User: What surface of the RutC family protein BUsg_359, from Buchnera aphidicola subsp. Schizaphis graminum, does this antibody Fv cover?

Target: MNVIVNTENAPKPIGPYSQAIKNENFLIISGQIPIDVKSGKIPNNISEQTYIVLKNIKSIIIASKYTIQDIIKITVFTTNLEKIHIINEIYEKFFIDNKSSFPTRSCIEVQKLPKNVKIEMEAMAFKK

Starting Fv: VH: QVQLQESGPGLVKPSQTLSLTCSFSGFSLSEPTYPVGWIRQPSGKGLEWLAYIIQDDFELYNPSLKSRLTISKDTSKNQVSLKITSVTAADTAVYFCARVDNDQILYWGQGTLVTVSS VL: DIQMTQSTSSLSASVGDRVTITCRASQRINKNLAWYQQKPGKAVKLLIYYASKLQSGVPSRFSGSGSGTDYTLTISSLQQEDFATYFCQQSNSLPRTFGQGTKLEIK

In silico complex, binder last:
């Protein structure tokens, strides 16, 4: 059965989607944009945006009773792939700080993202 | 208007710890929306970034200096601090605090000279 | 780390001159390059970001160009207030690294 995950520690959906759905061993997390839940603001630096996206994913992971180590796939959407090295430095430190190896990943440049953000990520997690 | 002001000891003896403070006005560190950090300039040399801190005390250090650096922020005082342990004459420099806006170092302090000498 | 090289450490020029300052990266930085102006006793000032975009409040006589590893700052008609040290800085990866600076002096 599909279990809808909804936490106040990540941004509320801004359209017709769930934050995440859990089904048996899988958790699928909708694309997260860098809205800071406490302030409601989107910072203009790609380093802060990358961190906030990962933090929002983490909030959903925790609410779902999963861990960062359970993430098996991340898809990165960015409007500025020339900044991939800065994205990677935040990304790498985030997973190391959470005692996790790196999930599989795709990274794609797109023309535009919701609310004109510079980065968005979706995630898939699995545990037995 | 965003303003940054460095404060430091002026003189530090070799092997001791160098401590620097940056005071901010025109924005609040309790609203963590900008990377803030430290850059130094040794005499007659180029600039060297040292560290940035972003929200939730997520710290980024220059890898060549990481073992000696600690950056921290005090939101109640609207300040960011840097410590450098085990200093040598190579740590003599003008130290700047900085804030990143739109992926660029837009705001810089005036700089404070720190000399490492016996 | 990405090394940033400004091959000229000092330039002499006169008011009204066209001046070009160059910066080379040790690897491709995808236009993630900024130019800064440093004067004694003054805060460092951002001039150009993303290789060619003029920062708000910077006079239009400043321009930037380049791609890949090679970048330039141009001052089209030098003014008295433009005598300063100029640094390039890459933001393609951490640590962010700077060129050693080019001091622009009165001839």
């Amino acid at each position: 059965m599909n279990v809808i995950v909804n936490t106040e520690n990540a941004p509320k959906p801004i359209g017709p989607y769930s934050q995440a759905i859990k089904n048996e061993n899988f958790l699928i997390i909708s694309g997260q944009i860098p809205i800071d839940v406490k302030s409601g603001k989107i910072p203009n630096n790609i380093s802060e945006q990358t961190y906030i996206v990962l933090k929002n994913i983490k909030s959903i992971i925790i609410a779902s009773k999963y861990t960062i180590q359970d993430i098996i796939k991340i898809t990165v959407f960015t409007t500025n792939l020339e900044k991939i090295h800065i994205i990677n430095e935040i990304y790498e430190k985030f997973f190391i700080d959470n005692k996790s190896s790196f999930p599989t990943r795709s990274c794609i440049e797109v023309q535009k993202l919701p609310k004109n953000v510079k980065i968005e990520m979706e995630a898939m997690a699995f545990k037995k | 208007q965003v303003q940054l002001q460095e404060s430091g000891p002026g003189l530090v003896k070799p092997s001791q710890t160098l401590s620097l403070t940056c005071s901010f006005s025109g924005f609040s560190l309790s609203e963590p929306t900008y990377p803030v950090g430290w850059i130094r300039q040794p005499s007659g040399k180029g600039l060297e970034w040292l560290a940035y801190i972003i929200q939730d005390d997520f710290e980024l250090y220059n890898p060549s200096l990481k073992s000696r650096l600690t950056i921290s922020k005090d939101t109640s005082k609207n300040q960011v601090s840097l410590k450098i342990t085990s200093v040598t004459a190579a740590d003599t420099a003008v130290y700047f605090c900085a804030r990143v806006d739109n992926d660029q170092i837009l705001y810089w302090g005036q700089g404070t000279l720190v000399t490492v000498s016996s | 780390d990405i090394q940033m090289t400004q091959s000229t450490s000092s330039l002499s020029a006169s008011v009204g001159d066209r001046v070009t300052i160059t910066c080379r990266a040790s690897q491709r930085i995808n236009k993630n390059l900024a130019w800064y102006q440093q004067k004694p006793g003054k805060a460092v000032k951002l001039l150009i970001y993303y290789a060619s975009k003029l920062q708000s409040g910077v006079p239009s006589r400043f321009s930037g160009s380049g791609s890949g590893t090679d970048y330039t700052l141009t001052i089209s008609s030098l003014q008295q207030e433009d005598f300063a040290t100029y640094f390039c800085q890459q933001s393609n990866s951490l640590p962010r690294t700077f060129g050693q600076g080019t001091k622009l002096e009165i001839k």

Advisor: It covers two helical stretches and the loops beside them, a surface that mixes charged and polar residues with isoleucines and aromatic rings. Every structure here is a computer model, and every effect on binding is predicted from those models rather than measured.

Binder residues carry VH or VL, and numbering is sequential along each chain. Each trial makes its swaps on the template, the best design so far, and is compared with it.

User: What happens in the first trial, VH Asp101 to Leu in CDR-H3?

Advisor: Predicted affinity decreases. The aspartate hydrogen bonds to Asn44 in a target loop, whereas leucine can only rest against it. That amide probably prefers a polar partner. The starting Fv remains the template.

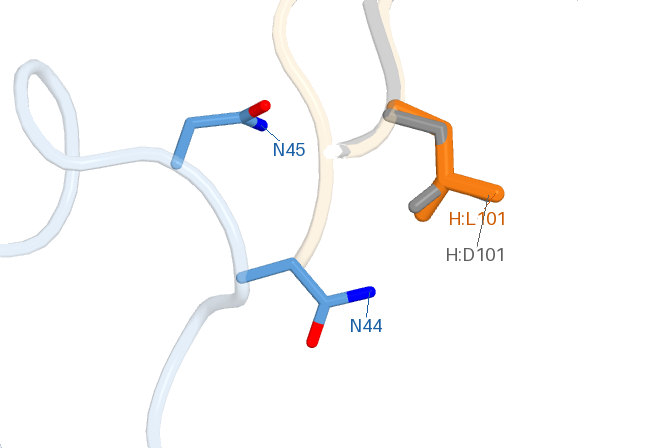
VH Asp101 to Leu beside target Asn44 and Asn45, with the old side chain gray, the new one orange and target residues blue. In every panel, a dashed line is a polar contact in that particular model; a bond that most other predictions lack is treated as absent in the text.

User: How about VH Pro32 to His and Thr33 to Arg in CDR-H1, with VL Asn92 to Phe in CDR-L3?

Advisor: Predicted affinity holds about level, so none is kept. All three original residues only graze the target. VL Phe92 now lies against target His85, and VH Arg33 forms a salt bridge with target Asp36. However, the arginine also approaches the like charges of target Lys38 and Lys55, and VH Glu31 loses its salt bridge to target Lys41. Gains and costs may cancel.

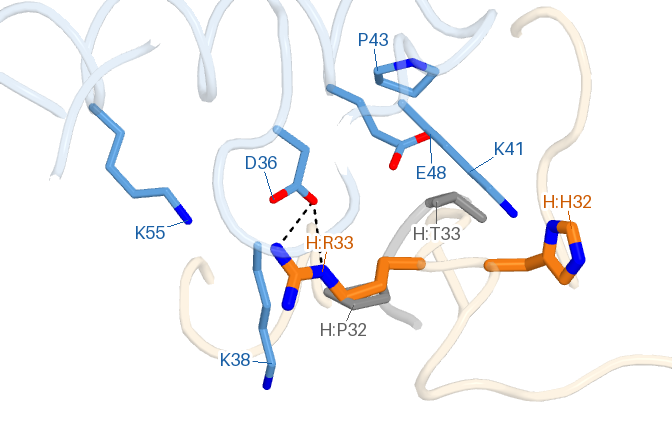
VH Thr33 to Arg and Pro32 to His, with target Asp36, Lys38, Lys41 and Lys55.

User: And VH Asp103 to Thr, in CDR-H3?

Advisor: Predicted affinity decreases sharply, and the swap is dropped. The aspartate fits against target Asn45 and Ile46, hydrogen bonds with both, and pairs with target Lys118. Threonine trades all this for contact with target Ile86, while neighboring VH Asn102 loses its backbone bond to target Asn45. Dismantling this polar network is the likely cost.

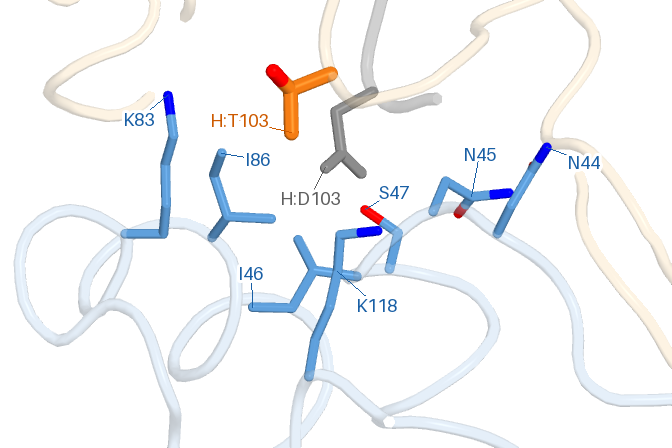
VH Asp103 to Thr among target Asn45, Ile46, Ile86 and Lys118.

User: What does VL Leu94 to Phe do in CDR-L3?

Advisor: Predicted affinity probably decreases, so the template keeps leucine. Either residue touches target Glu89 and bonds to it through the binder backbone, so the ring adds no new partner. Contacts are both gained and lost across VH, leaving no clear cause.

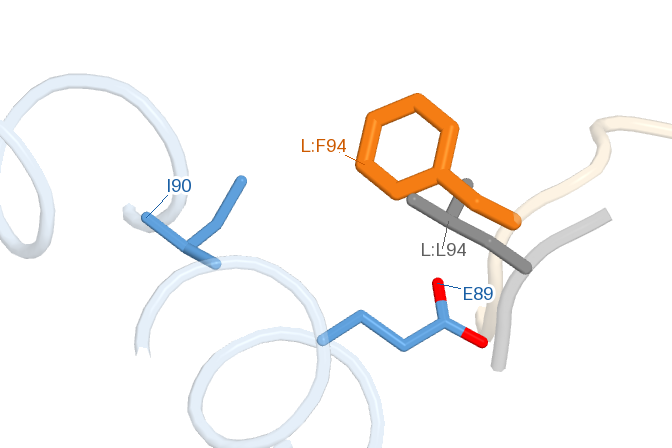
VL Leu94 to Phe next to target Glu89 and Ile90.

User: What about its neighbor, VL Ser93 to Asn?

Advisor: Predicted affinity is essentially unchanged. Both small polar side chains only brush target His85 and Glu89, so there seems little to gain or lose. The template stays as it is.

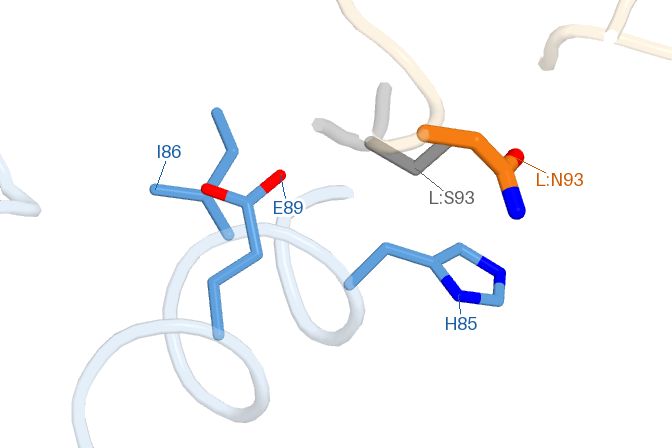
VL Ser93 to Asn near target His85, Ile86 and Glu89.

User: Suppose VH Pro35 to Val in CDR-H1 comes with VL Ser91 to Asp and Ser93 to Arg in CDR-L3?

Advisor: Predicted affinity increases, and all three enter the template. VH Val35 sits against target Asn45 and Glu48, as proline does. Where the serines hardly reach the target, VL Asp91 forms a salt bridge with target Lys83 and VL Arg93 lies against target His85. Charge pairing and longer reach plausibly help, but the trial cannot apportion credit.

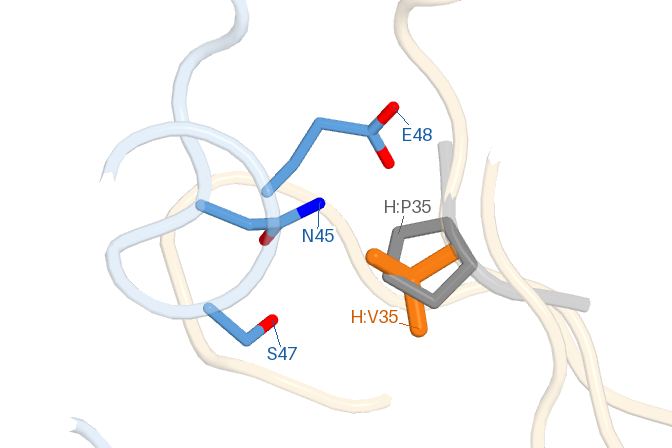
VH Pro35 to Val with target Asn45, Ser47 and Glu48.

User: How does VH Glu31 to Trp fare in CDR-H1?

Advisor: There is little change in predicted affinity, and glutamate stays. Its salt bridge to target Lys41 disappears with the swap, and tryptophan finds no lasting partner. That bridge may be worth little, or new hydrogen bonds from VL Asn32 and Tyr50 to target Glu82 may compensate.

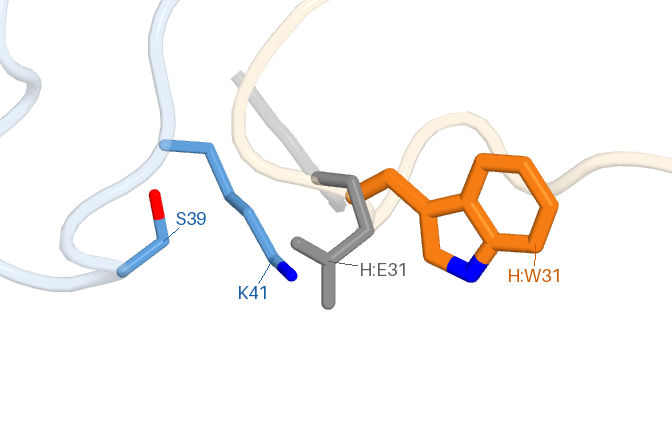
VH Glu31 to Trp near target Ser39 and Lys41.

User: What comes of VH Tyr34 to Phe in CDR-H1, plus VH Glu59 to Gln and Leu60 to Phe in CDR-H2?

Advisor: Predicted affinity stays about the same, so these are set aside. VH Phe60 covers the same helical patch as leucine, target Glu89, Ile90 and Lys93, and VH position 59 still only skims that lysine. VH Phe34 gains a hydrogen bond to target Glu48, but through its backbone. The new side chains appear to offer little extra.

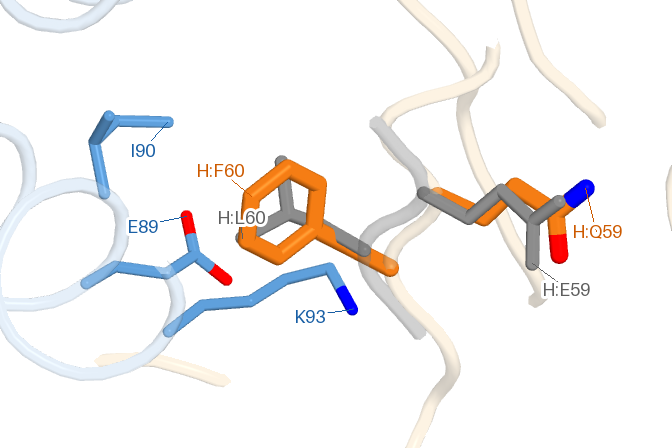
VH Leu60 to Phe and Glu59 to Gln beside target Glu89, Ile90 and Lys93.

User: And VH Ser30 to Ala and Pro32 to Asp in CDR-H1, together with VL Leu94 to Phe?

Advisor: This set increases predicted affinity and becomes the template. VH Asp32 gives up proline's contacts with target Asp36 and Ser39, and takes over the salt bridge to target Lys41 from VH Glu31. VH Ala30 just reaches target Lys38. VL Phe94 only grazes target Glu89, whereas leucine sits against both it and target Ile86.

Since that VL swap alone probably lowers predicted affinity on the earlier template, the VH pair is the likelier source of the gain, though neither is tested separately.

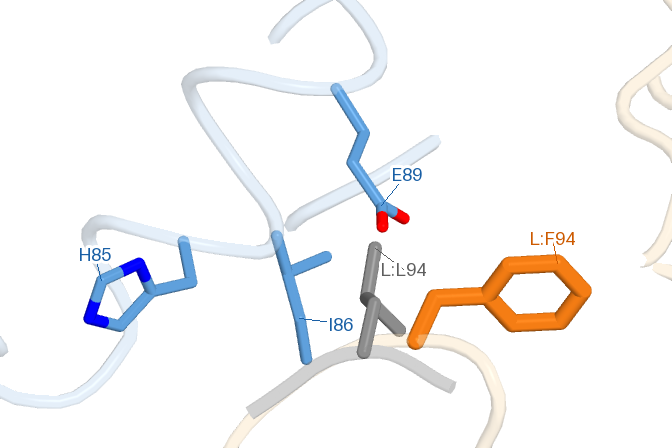
VL Leu94 to Phe with target His85, Ile86 and Glu89.

User: What follows from VL Phe94 to Tyr?

Advisor: A slight increase in predicted affinity follows, and tyrosine is carried forward. It hydrogen bonds to target Ser47 and settles against target Ile86 and Glu89. The added hydroxyl plausibly tethers a loosely placed ring, letting it engage both helical stretches.

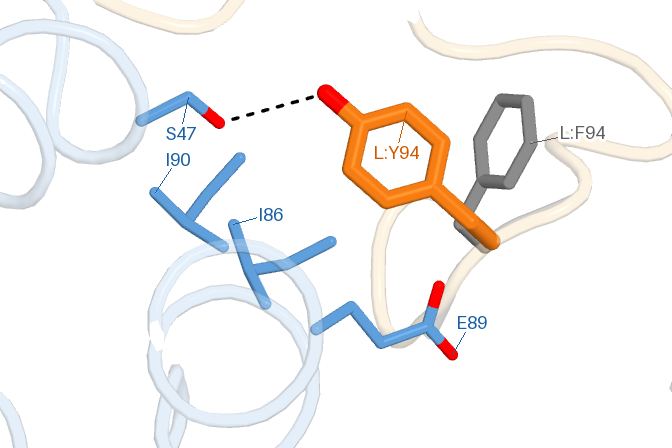
VL Phe94 to Tyr among target Ser47, Ile86, Glu89 and Ile90.

User: Back in CDR-H3, what about VH Asn102 to Thr?

Advisor: Predicted affinity decreases, so asparagine stays. It hydrogen bonds to target Lys118 and, through its backbone, to target Asn44 and Asn45. Threonine retains bonding only to Asn45 of that group, and VH Val100 and Asp101 lose their own bonds to the same target loop. A side chain that branches so near the backbone may unsettle the fit of CDR-H3.

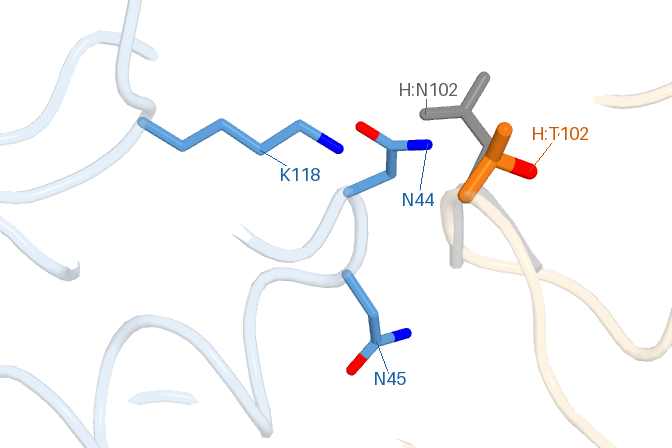
VH Asn102 to Thr beside target Asn44, Asn45 and Lys118.

User: How does a trial spanning the VH loops go, with Glu31 to Asp, Gln55 to Val and Asp103 to Glu?

Advisor: It brings a large decrease in predicted affinity, and nothing is kept. VH Asp31 gains a salt bridge to target Lys41, and VH Glu103 preserves the aspartate's contacts while also touching target Lys83. VH Val55 rests on target Glu48 and Tyr51 but cannot make glutamine's hydrogen bonds to target Asp36 and Lys55. Next door, VH Asp56 loses its hold on target Tyr51.

Those losses could be responsible, or the longer glutamate could fit with strain. The trial does not separate them.

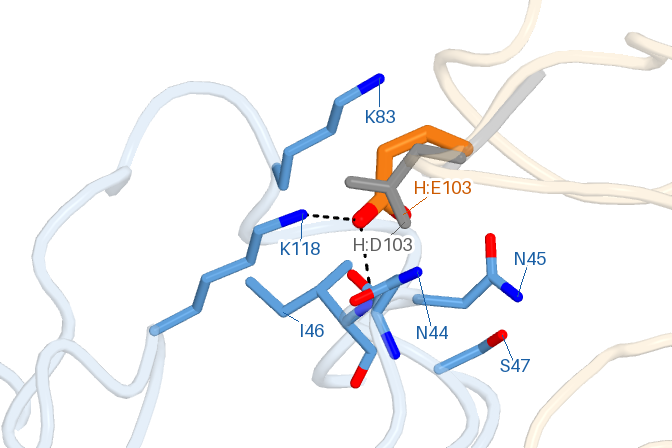
VH Asp103 to Glu with target Asn45, Ile46, Lys83 and Lys118.

User: And VH Asp103 to Tyr on its own?

Advisor: Predicted affinity decreases steeply, and the template keeps aspartate. The modelling cannot place this variant reliably, so its contacts are unknown. A bulky, neutral ring presumably suits neither the space beside target Asn45 and Ile46 nor the charge of target Lys118.

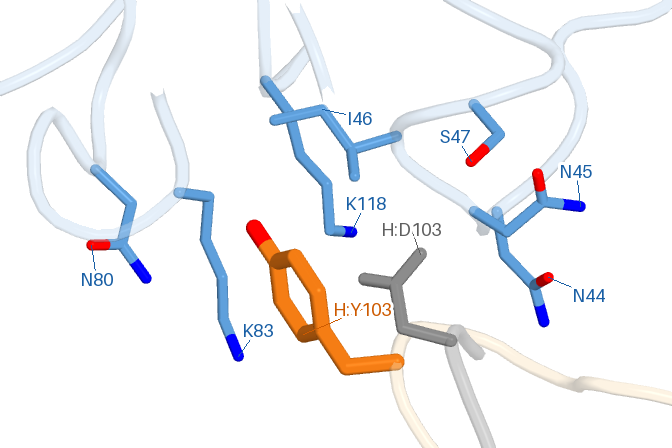
VH Asp103 to Tyr with target Asn44, Asn45, Ile46 and Lys118.

User: What does VL Asn30 to Ser do in CDR-L1?

Advisor: Predicted affinity increases slightly, and serine joins the template. Both residues lie against target Glu82. Elsewhere, VH Thr33 gains contact with target Asp36 and VL Asn32 loses a hydrogen bond to target Lys83. These shifts do not clearly explain the gain.

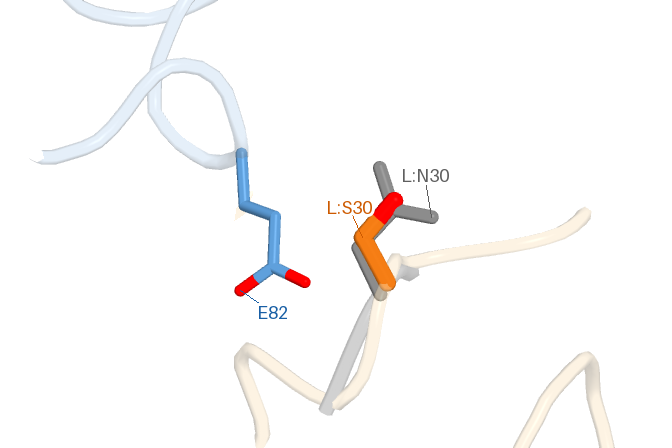
VL Asn30 to Ser next to target Glu82.

User: What happens with VL Tyr94 to Phe?

Advisor: The swap decreases predicted affinity, so tyrosine stays. Without the hydroxyl, the bond to target Ser47 goes, along with the close fit against target Ile86 and Glu89. Phenylalanine makes only a backbone hydrogen bond to that glutamate. This supports the idea that the hydroxyl holds the ring in place.

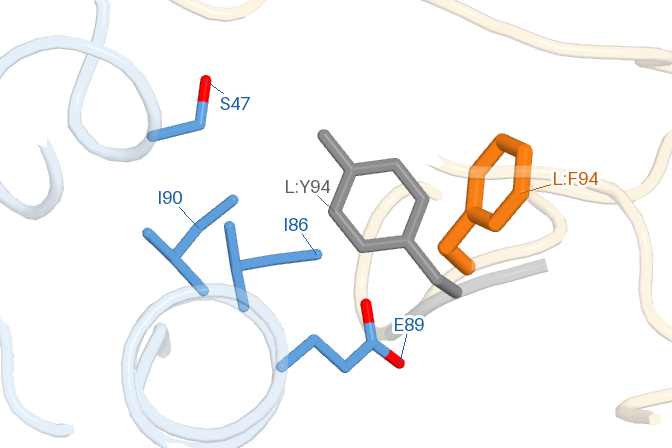
VL Tyr94 to Phe among target Ser47, Ile86, Glu89 and Ile90.

User: Which design ranks highest overall?

Advisor: The current template does, with a confidently modelled interface and predicted affinity far above the start. It carries VH Ser30 to Ala, Pro32 to Asp and Pro35 to Val, plus VL Asn30 to Ser, Ser91 to Asp, Ser93 to Arg and Leu94 to Tyr.

Final Fv: VH: QVQLQESGPGLVKPSQTLSLTCSFSGFSLAEDTYVVGWIRQPSGKGLEWLAYIIQDDFELYNPSLKSRLTISKDTSKNQVSLKITSVTAADTAVYFCARVDNDQILYWGQGTLVTVSS VL: DIQMTQSTSSLSASVGDRVTITCRASQRISKNLAWYQQKPGKAVKLLIYYASKLQSGVPSRFSGSGSGTDYTLTISSLQQEDFATYFCQQDNRYPRTFGQGTKLEIK

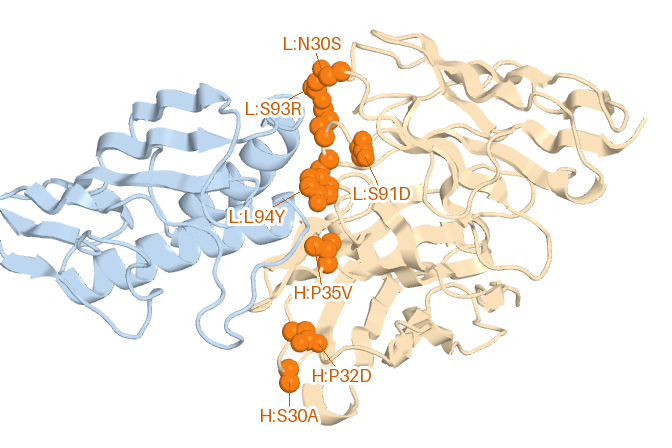
The whole final complex, with the target pale blue, the binder pale orange and side chains that differ from the start as orange spheres.

User: So what does this target want from a binder?

Advisor: The predictions favor compact polar residues in CDR-H3: VH Asp101, Asn102 and especially Asp103, which together engage target Asn44, Asn45, Ile46 and Lys118. Along the helices, they favor a hydroxyl-bearing ring, VL Tyr94, reaching target Ser47. The best design also retains nonpolar VH Ile54, Phe58 and Leu60 against the helices, with polar VH Gln55 and Asp56 meeting target Lys55.

Acidic residues facing the target's loop lysines appear useful, VH Asp32 at Lys41 and VL Asp91 at Lys83, although both come from grouped swaps, as do VH Ala30, VH Val35 and VL Arg93. Serine has a slight edge at VL position 30, while extra bulk at VH positions 31 and 60 shows no evident benefit.

The predictions argue against leucine at VH 101, threonine at VH 102, threonine or tyrosine at VH 103, and removing the hydroxyl from VL Tyr94. They also disfavor the combination of VH Asp31, Val55 and Glu103, even though it preserves every charge.